Scientist: The target is an acyl carrier protein from a candidate division KSB1 bacterium, possibly one domain of it: MNKKESASMTNDIITEVKEVIGSSVKTGIAPENMPDDLRLAGDSLDSMAVTSLVLGLEEHFGFTFDDEDLSAEAFETVATLSQLVEKKLNGVHA
The binder is an antibody Fv, and its starting heavy and light chains are: VH: QVKLVQSGAEVKKPGASVKVSCKASGYTGTFYVLAWVRQAPGQGLEWIGEILPMFGNPNYAQKFQGRATMTADTSTSTVYMELSSLRSEDTAVYYCARIDVKTGANGVWGQGTTVTVSS VL: DIQMTQSPSSLSASVGDRVTITCQASQDISKYLNWYQQKPGKAPKLLIYYADKLESGVPSRFSGSGSGTDYTFTISSLQPEDIATYYCQQLYSFPKTFGGGTKVEIK

Co-folded model of the target and the binder:
Amino acid sequence: MNKKESASMTNDIITEVKEVIGSSVKTGIAPENMPDDLRLAGDSLDSMAVTSLVLGLEEHFGFTFDDEDLSAEAFETVATLSQLVEKKLNGVHA
Amino acid sequence: QVKLVQSGAEVKKPGASVKVSCKASGYTGTFYVLAWVRQAPGQGLEWIGEILPMFGNPNYAQKFQGRATMTADTSTSTVYMELSSLRSEDTAVYYCARIDVKTGANGVWGQGTTVTVSS
Amino acid sequence: DIQMTQSPSSLSASVGDRVTITCQASQDISKYLNWYQQKPGKAPKLLIYYADKLESGVPSRFSGSGSGTDYTFTISSLQPEDIATYYCQQLYSFPKTFGGGTKVEIK
Repeated sequence: MNKKESASMTNDIITEVKEVIGSSVKTGIAPENMPDDLRLAGDSLDSMAVTSLVLGLEEHFGFTFDDEDLSAEAFETVATLSQLVEKKLNGVHA
Repeated sequence: QVKLVQSGAEVKKPGASVKVSCKASGYTGTFYVLAWVRQAPGQGLEWIGEILPMFGNPNYAQKFQGRATMTADTSTSTVYMELSSLRSEDTAVYYCARIDVKTGANGVWGQGTTVTVSS
Repeated sequence: DIQMTQSPSSLSASVGDRVTITCQASQDISKYLNWYQQKPGKAPKLLIYYADKLESGVPSRFSGSGSGTDYTFTISSLQPEDIATYYCQQLYSFPKTFGGGTKVEIK
């Protein structure tokens, strides 16, 4: 994880992830009102929502998820998903 | 490679219930989605519903709402579909299928479970 | 529910013929449509996803096209092993309905 990105995850990344969630998943919460610890697991996340969210994040941010990225832990909350996106954007496949 | 193995054939009387299992093996990840699809003799494919096992979020076709119950046991990588108040029209082969999260497609299918409902 | 009207319900063709099967959705499904092959006694097998994308390991003689409500599945040169029933499925909304199927035989 990039130290400067992990220390305070920029408002741009988290805000943009919330926008993609809002267009991909029916949460009932406007993106600007989503708490960072909003659970995506549970009522909101079905197969269609997961597919839309994966594709929406790939298109919006310009990267491709690897199979190893797609985990229950990564998709648990807005914050954990944002951390995965930040990792992908820092672009380091060591 | 993922492999889906379903429970064996069932013969039931009208009014009974049946519970079909679908066990995933060969997959090391925990994140997957499973659909249930049935096929009556000589007929086409009918979507019943699907579940996201790790999170326990089922969706059912309206026709099956109230009669179908999908549950998951993530410790054994097994999903169950229970259909209650059986009638002769429920006689079919019941398939589980794993959904590819990037395409939303049913890419891997179980071998099918024959359920026969007869008086 | 979105209705999927698949045509024809059956067809017979010779080895080497071009085969065309259509699906019409009751509303725009934005290319969220798959094609499956099912041989007797076997589970269905995915061939085409997102209307026109070939699944890995599927022979290139299989293809799909279409948009909106009208979708087409093509076998460019029918082979003996292609005897099967073919189904479309929409994935645009729940319930993820299937077409009625097309039985393909060799004459």
Where does the antibody sit?

Colleague: On a mostly oily patch of the target. One side is a helix carrying S47, V50, V54, L55 and E58; another holds A72 and F75; loops around L45 and L70 complete it, with acids such as D46 and D67 among them. Heavy F31 lies against V50, L70, S71, A72 and F75, while heavy F55 covers A41, L45 and A72. Heavy E50 hydrogen-bonds to S47, and heavy K102 forms a salt bridge with E58. Light F94 rests on D46 and M48. Residue numbers simply count along each chain.

Scientist: How do we know what each change does?

Colleague: Only by computation. The structures are modelled, and each effect is read from the model's own score for the interface, with no laboratory measurement behind it.

Scientist: Round one is heavy F55R, in CDR-H2. Would this variant bind the target less well than the starting design?

Colleague: Yes, less well, by the prediction, so the start remains the current lead. F55 sits against A41, L45 and A72. With arginine, the model gives no dependable placement, so no new contacts can be read. A likely reason is that a charged side chain suits this oily pocket poorly.

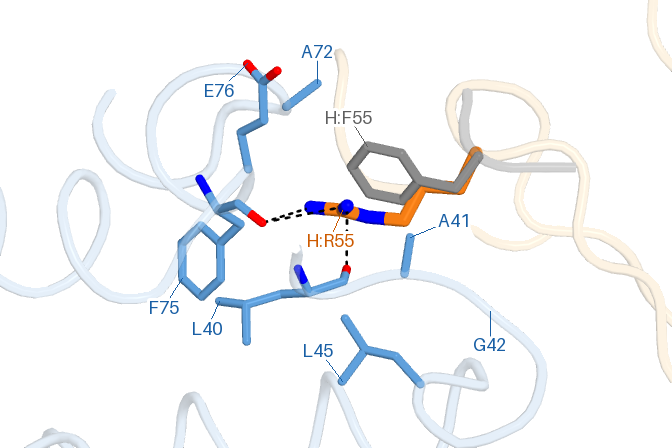
Heavy F55R in close-up, with the old side chain in gray, the new one in orange and target residues L40, A41, G42, L45, A72, F75 and E76 in blue. Dashes in these pictures mark polar contacts in a single prediction; the text counts only contacts that most of the models share.

Scientist: Next, heavy E50Y/L52I, both in CDR-H2. After this, does the antibody bind more or less avidly?

Colleague: Far less avidly, the model predicts, and the lead stays put. E50 gives a hydrogen bond to S47, and L52 touches L45 and D46. Neither new residue is placed with confidence. Swapping a small acid for a bulky aromatic may cost the S47 bond, but the two replacements came together, so the blame can't be divided.

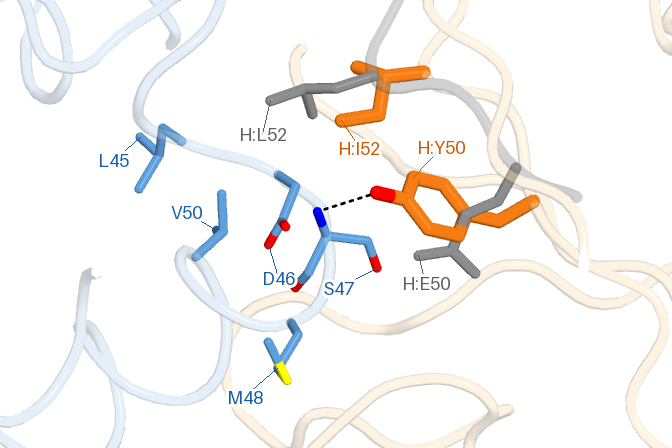
Heavy L52I and E50Y in close-up, with target residues L45, D46, S47, M48 and V50.

Scientist: Then heavy V33A in CDR-H1, with light D52N in CDR-L2. Does the pair reduce the antibody's affinity for the target?

Colleague: No, the predicted affinity is about the same, and the lead is kept. V33 lies against S47, and the smaller alanine still does. Light D52 has no steady contact with the target, and neither does N52. Presumably the contact with S47 asks for little bulk.

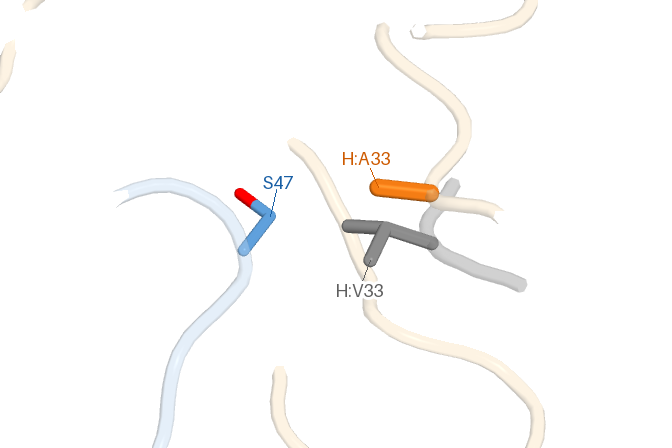
Heavy V33A in close-up, with target residue S47.

Scientist: Round four joins heavy F31Y in CDR-H1, heavy V101I in CDR-H3 and light L91Q in CDR-L3. Does it reduce binding to the target?

Colleague: Yes, predicted binding drops, and the lead is unchanged. F31 is buried among V50, L70, S71, A72 and F75. V101 leans on V50 while its backbone hydrogen-bonds to T51, and light L91 only grazes M48. The model loses confidence in all three new residues. Tyrosine's added hydroxyl may be unwelcome in so oily a spot, though nothing here separates the three.

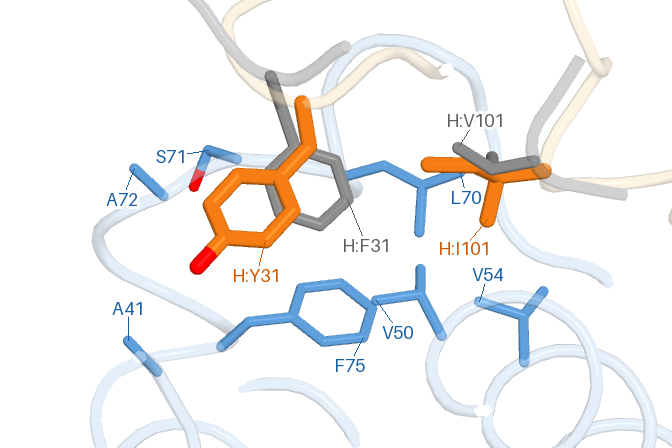
Heavy F31Y and V101I in close-up, with target residues A41, V50, V54, L70, S71, A72 and F75.

Scientist: Now two in CDR-L3, light Y92S/F94L. Do they weaken or strengthen the antibody's grip?

Colleague: Neither; the predicted grip is essentially unchanged, and the lead stands. S92 brushes M48 just as Y92 does. L94 keeps F94's contact with M48 but gives up D46. Elsewhere, heavy L52 reaches S47 while heavy V101 lets go of V50. Leucine is still oily, which probably helps it stay on M48.

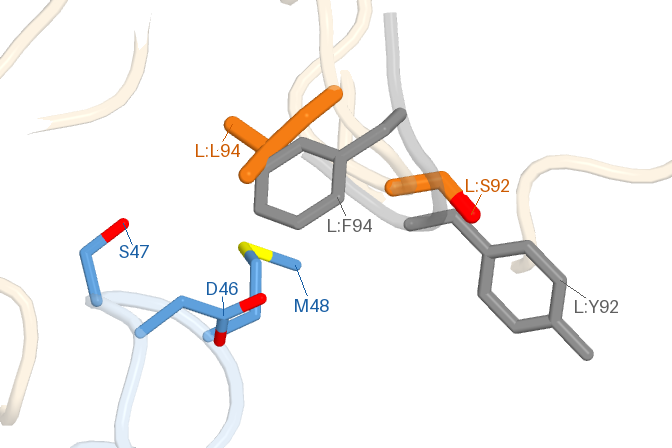
Light F94L and Y92S in close-up, with target residues D46, S47 and M48.

Scientist: Round six is heavy F31G/L52I with light F94P. Verdict?

Colleague: Detrimental, by the prediction, so the lead holds. G31 retains only a slight touch on L70, where F31 met five residues. I52 keeps D46 but loses L45, and light P94 has no steady contact. Heavy N57 also loses its hydrogen bond to the backbone of L45, and light K96 leaves M48; heavy Y27 reaching D67 doesn't make up for that. Glycine has no side chain to fill the pocket, a plausible part of the loss, but only a part.

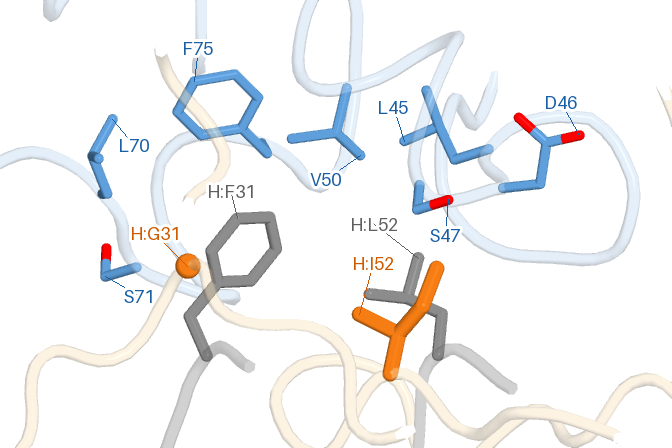
Heavy F31G and L52I in close-up, with target residues L45, D46, S47, V50, L70, S71 and F75.

Scientist: Then heavy E50T/N57Y in CDR-H2, plus light F94I. Would this bind less well than the current lead?

Colleague: Yes, less well, according to the model, and nothing is carried forward. E50 holds S47, and N57's side chain hydrogen-bonds to the backbones of G42 and L45. None of the new residues has a trustworthy position. Replacing small, polar N57 with a large aromatic may disturb that bonding, but the three changes can't be told apart.

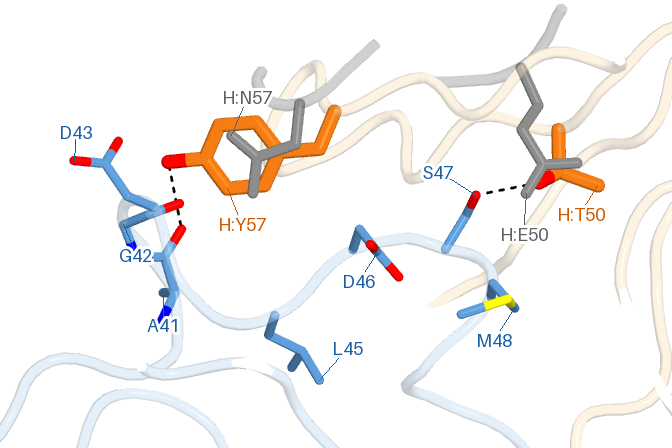
Heavy N57Y and E50T in close-up, with target residues A41, G42, D43, L45, D46, S47 and M48.

Scientist: Next is heavy G29S/F31M/F55L, spanning CDR-H1 and CDR-H2. Is the result more or less avid?

Colleague: Apparently neither; predicted binding is about level, and the lead remains. M31 keeps V50, S71 and F75 and gains a backbone-to-backbone hydrogen bond with L70, but leaves A72. L55 holds A41 and L45, also without A72. S29 lightly touches L70, S71 and A72, where G29 has no steady contact. Heavy K102 gains V54, light K96 loses M48, and heavy D100 comes near D67, a like charge. Methionine and leucine are both oily, which may be why the site tolerates them.

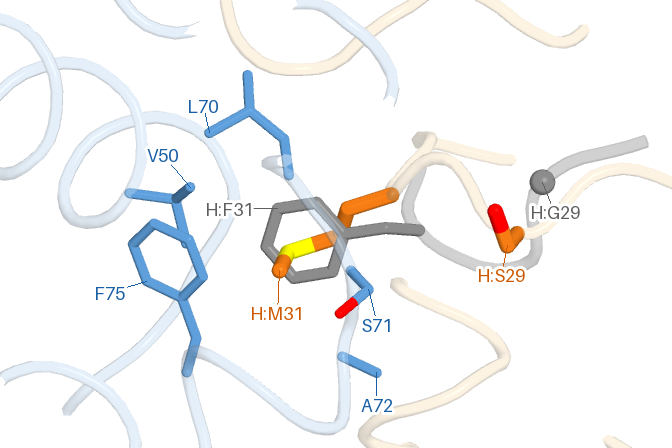
Heavy F31M and G29S in close-up, with target residues V50, L70, S71, A72 and F75.

Scientist: Heavy E50D in CDR-H2 comes with light Y32F in CDR-L1. Does that reduce affinity?

Colleague: No, it raises the predicted affinity, and this pair becomes the current lead. D50 keeps the hydrogen bond to S47. Light Y32 has no steady contact, but F32 settles against L55. Heavy L52 adds S47, N57 adds L45 and N59 hydrogen-bonds to D46, while K102 gives up its bond to the backbone of F65. Losing the hydroxyl makes light 32 oilier, a fair match for L55, but the pair shares the credit.

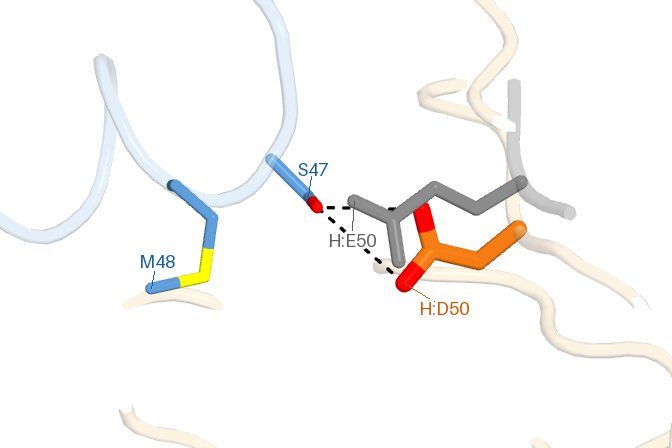
Heavy E50D in close-up, with target residues S47 and M48.

Scientist: On that lead, heavy Y27I/D50A with light S93D. Does it reduce binding?

Colleague: Yes, and sharply, the model predicts; the lead is untouched. A50 only skims S47, without D50's hydrogen bond. I27 loses Y27's faint contact with D67, while light D93 lightly meets K26 as well as M48. N57 leaves L45, and V101 and K102 lose contacts with T51 and V54, though K102 regains its bond to the backbone of F65. Alanine's side chain can't hydrogen-bond, so losing the S47 bond probably matters, with the other two changes still in play.

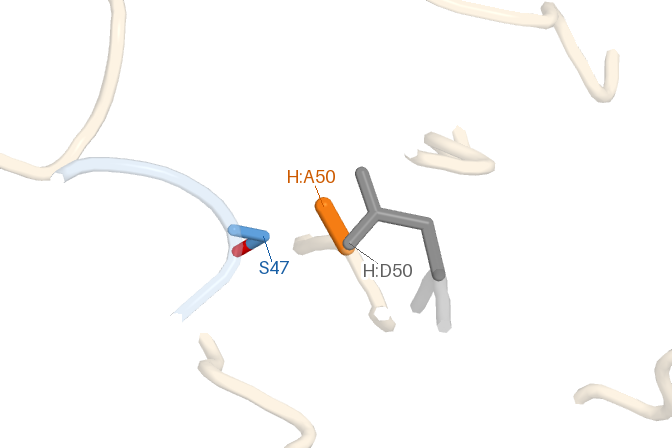
Heavy D50A in close-up, with target residue S47.

Scientist: Round eleven is heavy G29S/F31M/L52V. Does it weaken or strengthen the grip?

Colleague: It strengthens it, by the prediction, and all three are carried forward. M31 keeps V50, L70 and F75 but not S71. V52 keeps S47 while releasing D46 and V50, and S29 skims L70. N57 trades its hydrogen bonds to the backbones of G42 and L45 for one to D43, and also touches D43 and D46. F55 leaves A72. The shorter valine may give N57 room to shift, but that is a guess, and no single replacement earns the credit.

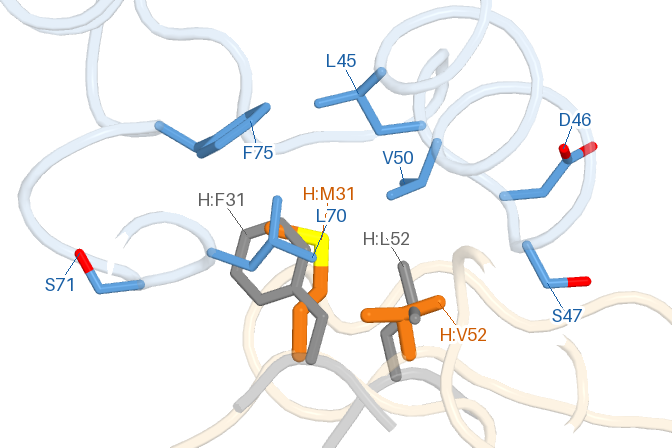
Heavy F31M and L52V in close-up, with target residues L45, D46, S47, V50, L70, S71 and F75.

Scientist: Now heavy M54E alone, in CDR-H2. Verdict?

Colleague: Beneficial, the model says, and it joins the lead. M54 touches S71 and A72; E54 keeps A72 and gains a backbone-to-backbone hydrogen bond with G42. Nearby, T30's side chain bonds to the backbone of D67, and M31 regains S71 and A72. N57 loses its bond to D43, and V101 its contact with T51. No contact shows the new charge being used, so the benefit may come from the loops resettling.

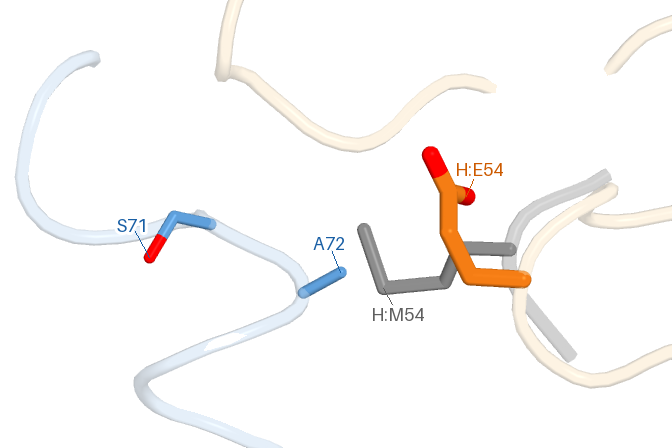
Heavy M54E in close-up, with target residues S71 and A72.

Scientist: Then heavy S29L/D50F. Would it bind less well than the current lead?

Colleague: Yes, far less well, by the prediction, so the lead stays. S29 only brushes L70, S71 and A72, whereas D50 holds S47. Neither L29 nor F50 has a reliable pose. Phenylalanine's side chain can't replace the hydrogen bond, a likely contributor, though L29 may also do harm.

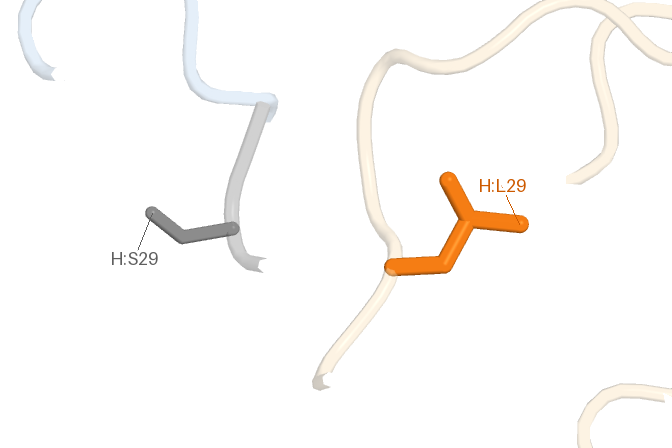
Heavy S29L in close-up, laid onto the earlier design's pose, with no target residue close enough to be drawn.

Scientist: Heavy T30G/D50E/N57T is next. More avid, or less?

Colleague: Much less avid, it seems from the model, and the lead is kept. E50 still hydrogen-bonds to S47, so that link isn't what fails. G30 loses T30's bond to the backbone of D67. T57 bonds to the backbone of G42 but gives up D43, L45 and D46. E54 also loses its backbone bond with G42, and M31 leaves A72. Glycine has no side chain to hold D67, so position 30 is one suspect and position 57 another.

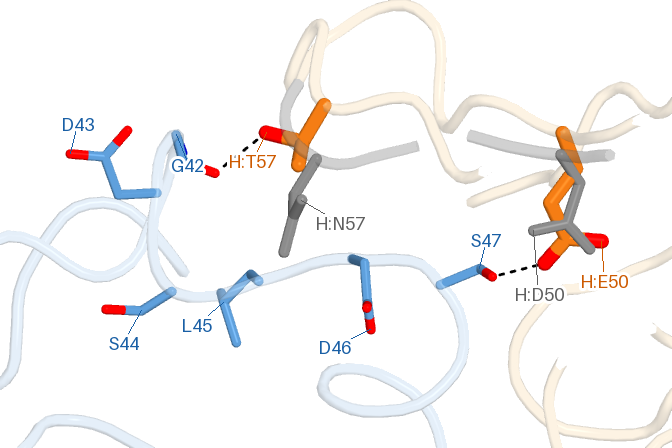
Heavy N57T and D50E in close-up, with target residues G42, D43, S44, L45, D46 and S47.

Scientist: What about light Y92W on its own, in CDR-L3? Does it reduce affinity?

Colleague: No, the predicted affinity stays as it is, and so does the lead. Both aromatics merely graze M48. The position seems to lie at the edge of the contact, where extra size finds little to hold.

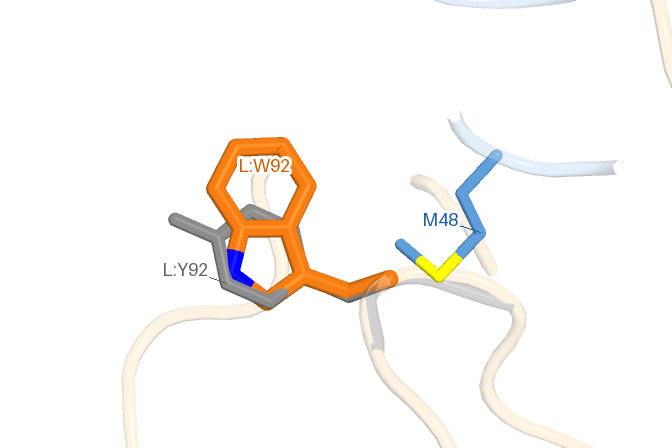
Light Y92W in close-up, with target residue M48.

Scientist: And the same light Y92W joined by heavy A105R in CDR-H3. Does that reduce binding?

Colleague: No, predicted binding holds, and the lead is retained. R105, like A105, has no steady contact, and W92 again just touches M48. Some CDR-H2 contacts shuffle: F55 swaps L40 for A72, N57 bonds to the backbone of L45, and E54 and G56 lose their backbone bonds with G42. An arginine that meets nothing probably has little to offer.

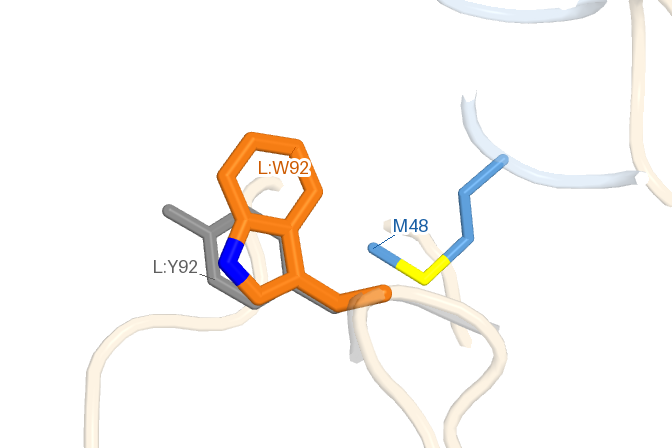
Light Y92W in close-up, from the variant that also carries heavy A105R, with target residue M48.

Scientist: So which design comes out on top?

Colleague: The lead from the M54E round, predicted to be far better than the start. It carries heavy G29S, F31M, E50D, L52V and M54E, plus light Y32F: VH: QVKLVQSGAEVKKPGASVKVSCKASGYTSTMYVLAWVRQAPGQGLEWIGDIVPEFGNPNYAQKFQGRATMTADTSTSTVYMELSSLRSEDTAVYYCARIDVKTGANGVWGQGTTVTVSS VL: DIQMTQSPSSLSASVGDRVTITCQASQDISKFLNWYQQKPGKAPKLLIYYADKLESGVPSRFSGSGSGTDYTFTISSLQPEDIATYYCQQLYSFPKTFGGGTKVEIK

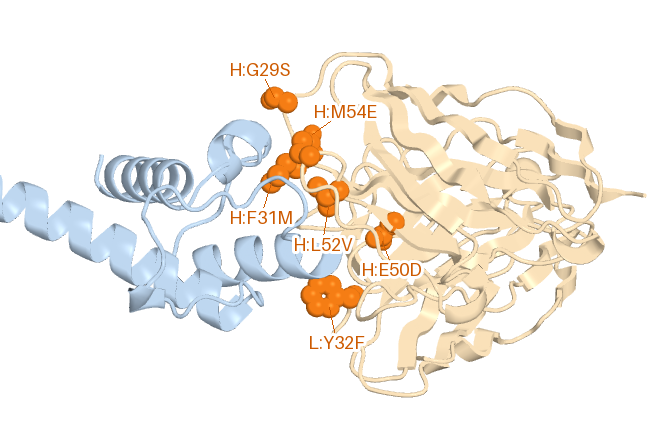
The whole final complex, with the target in pale blue, the antibody in pale orange and the side chains that differ from the start as orange spheres.

Scientist: What does this target want from a binder?

Colleague: The predictions favor oily side chains over the patch, with a few well-placed polar ones around them. Heavy 31 wants a large oily residue: phenylalanine and methionine both serve, while tyrosine and glycine appear only in losing combinations. Heavy 55 should also stay oily. Leucine is tolerated there in a combination, and arginine, tested alone, is a poor choice.

Heavy 50 favors a short acid that bonds to S47. Aspartate arrives in a winning pair, whereas tyrosine, threonine, alanine and phenylalanine all sit in losing sets. Glutamate makes the same bond, so the bond alone doesn't guarantee a good design. At heavy 52, valine belongs to a gain and isoleucine to two losses, always in company. Heavy 54 takes glutamate, the one gain tied to a single replacement, though the contacts don't fully explain it.

Keep asparagine at heavy 57 and threonine at heavy 30, since the changes there come in losing sets, with the cause unresolved. Heavy K102 pairs with E58 throughout the reasoning but is never varied, so keeping it is sensible rather than proven. On the light chain, phenylalanine at 32 suits L55, and 94 accepts phenylalanine or leucine, with proline and isoleucine seen only in losing sets. Light 92 and heavy 105 look like places where changes buy little.

Above all, avoid putting charge into the oily pocket or giving up the S47 bond. Whether any of these antibodies truly binds remains unknown.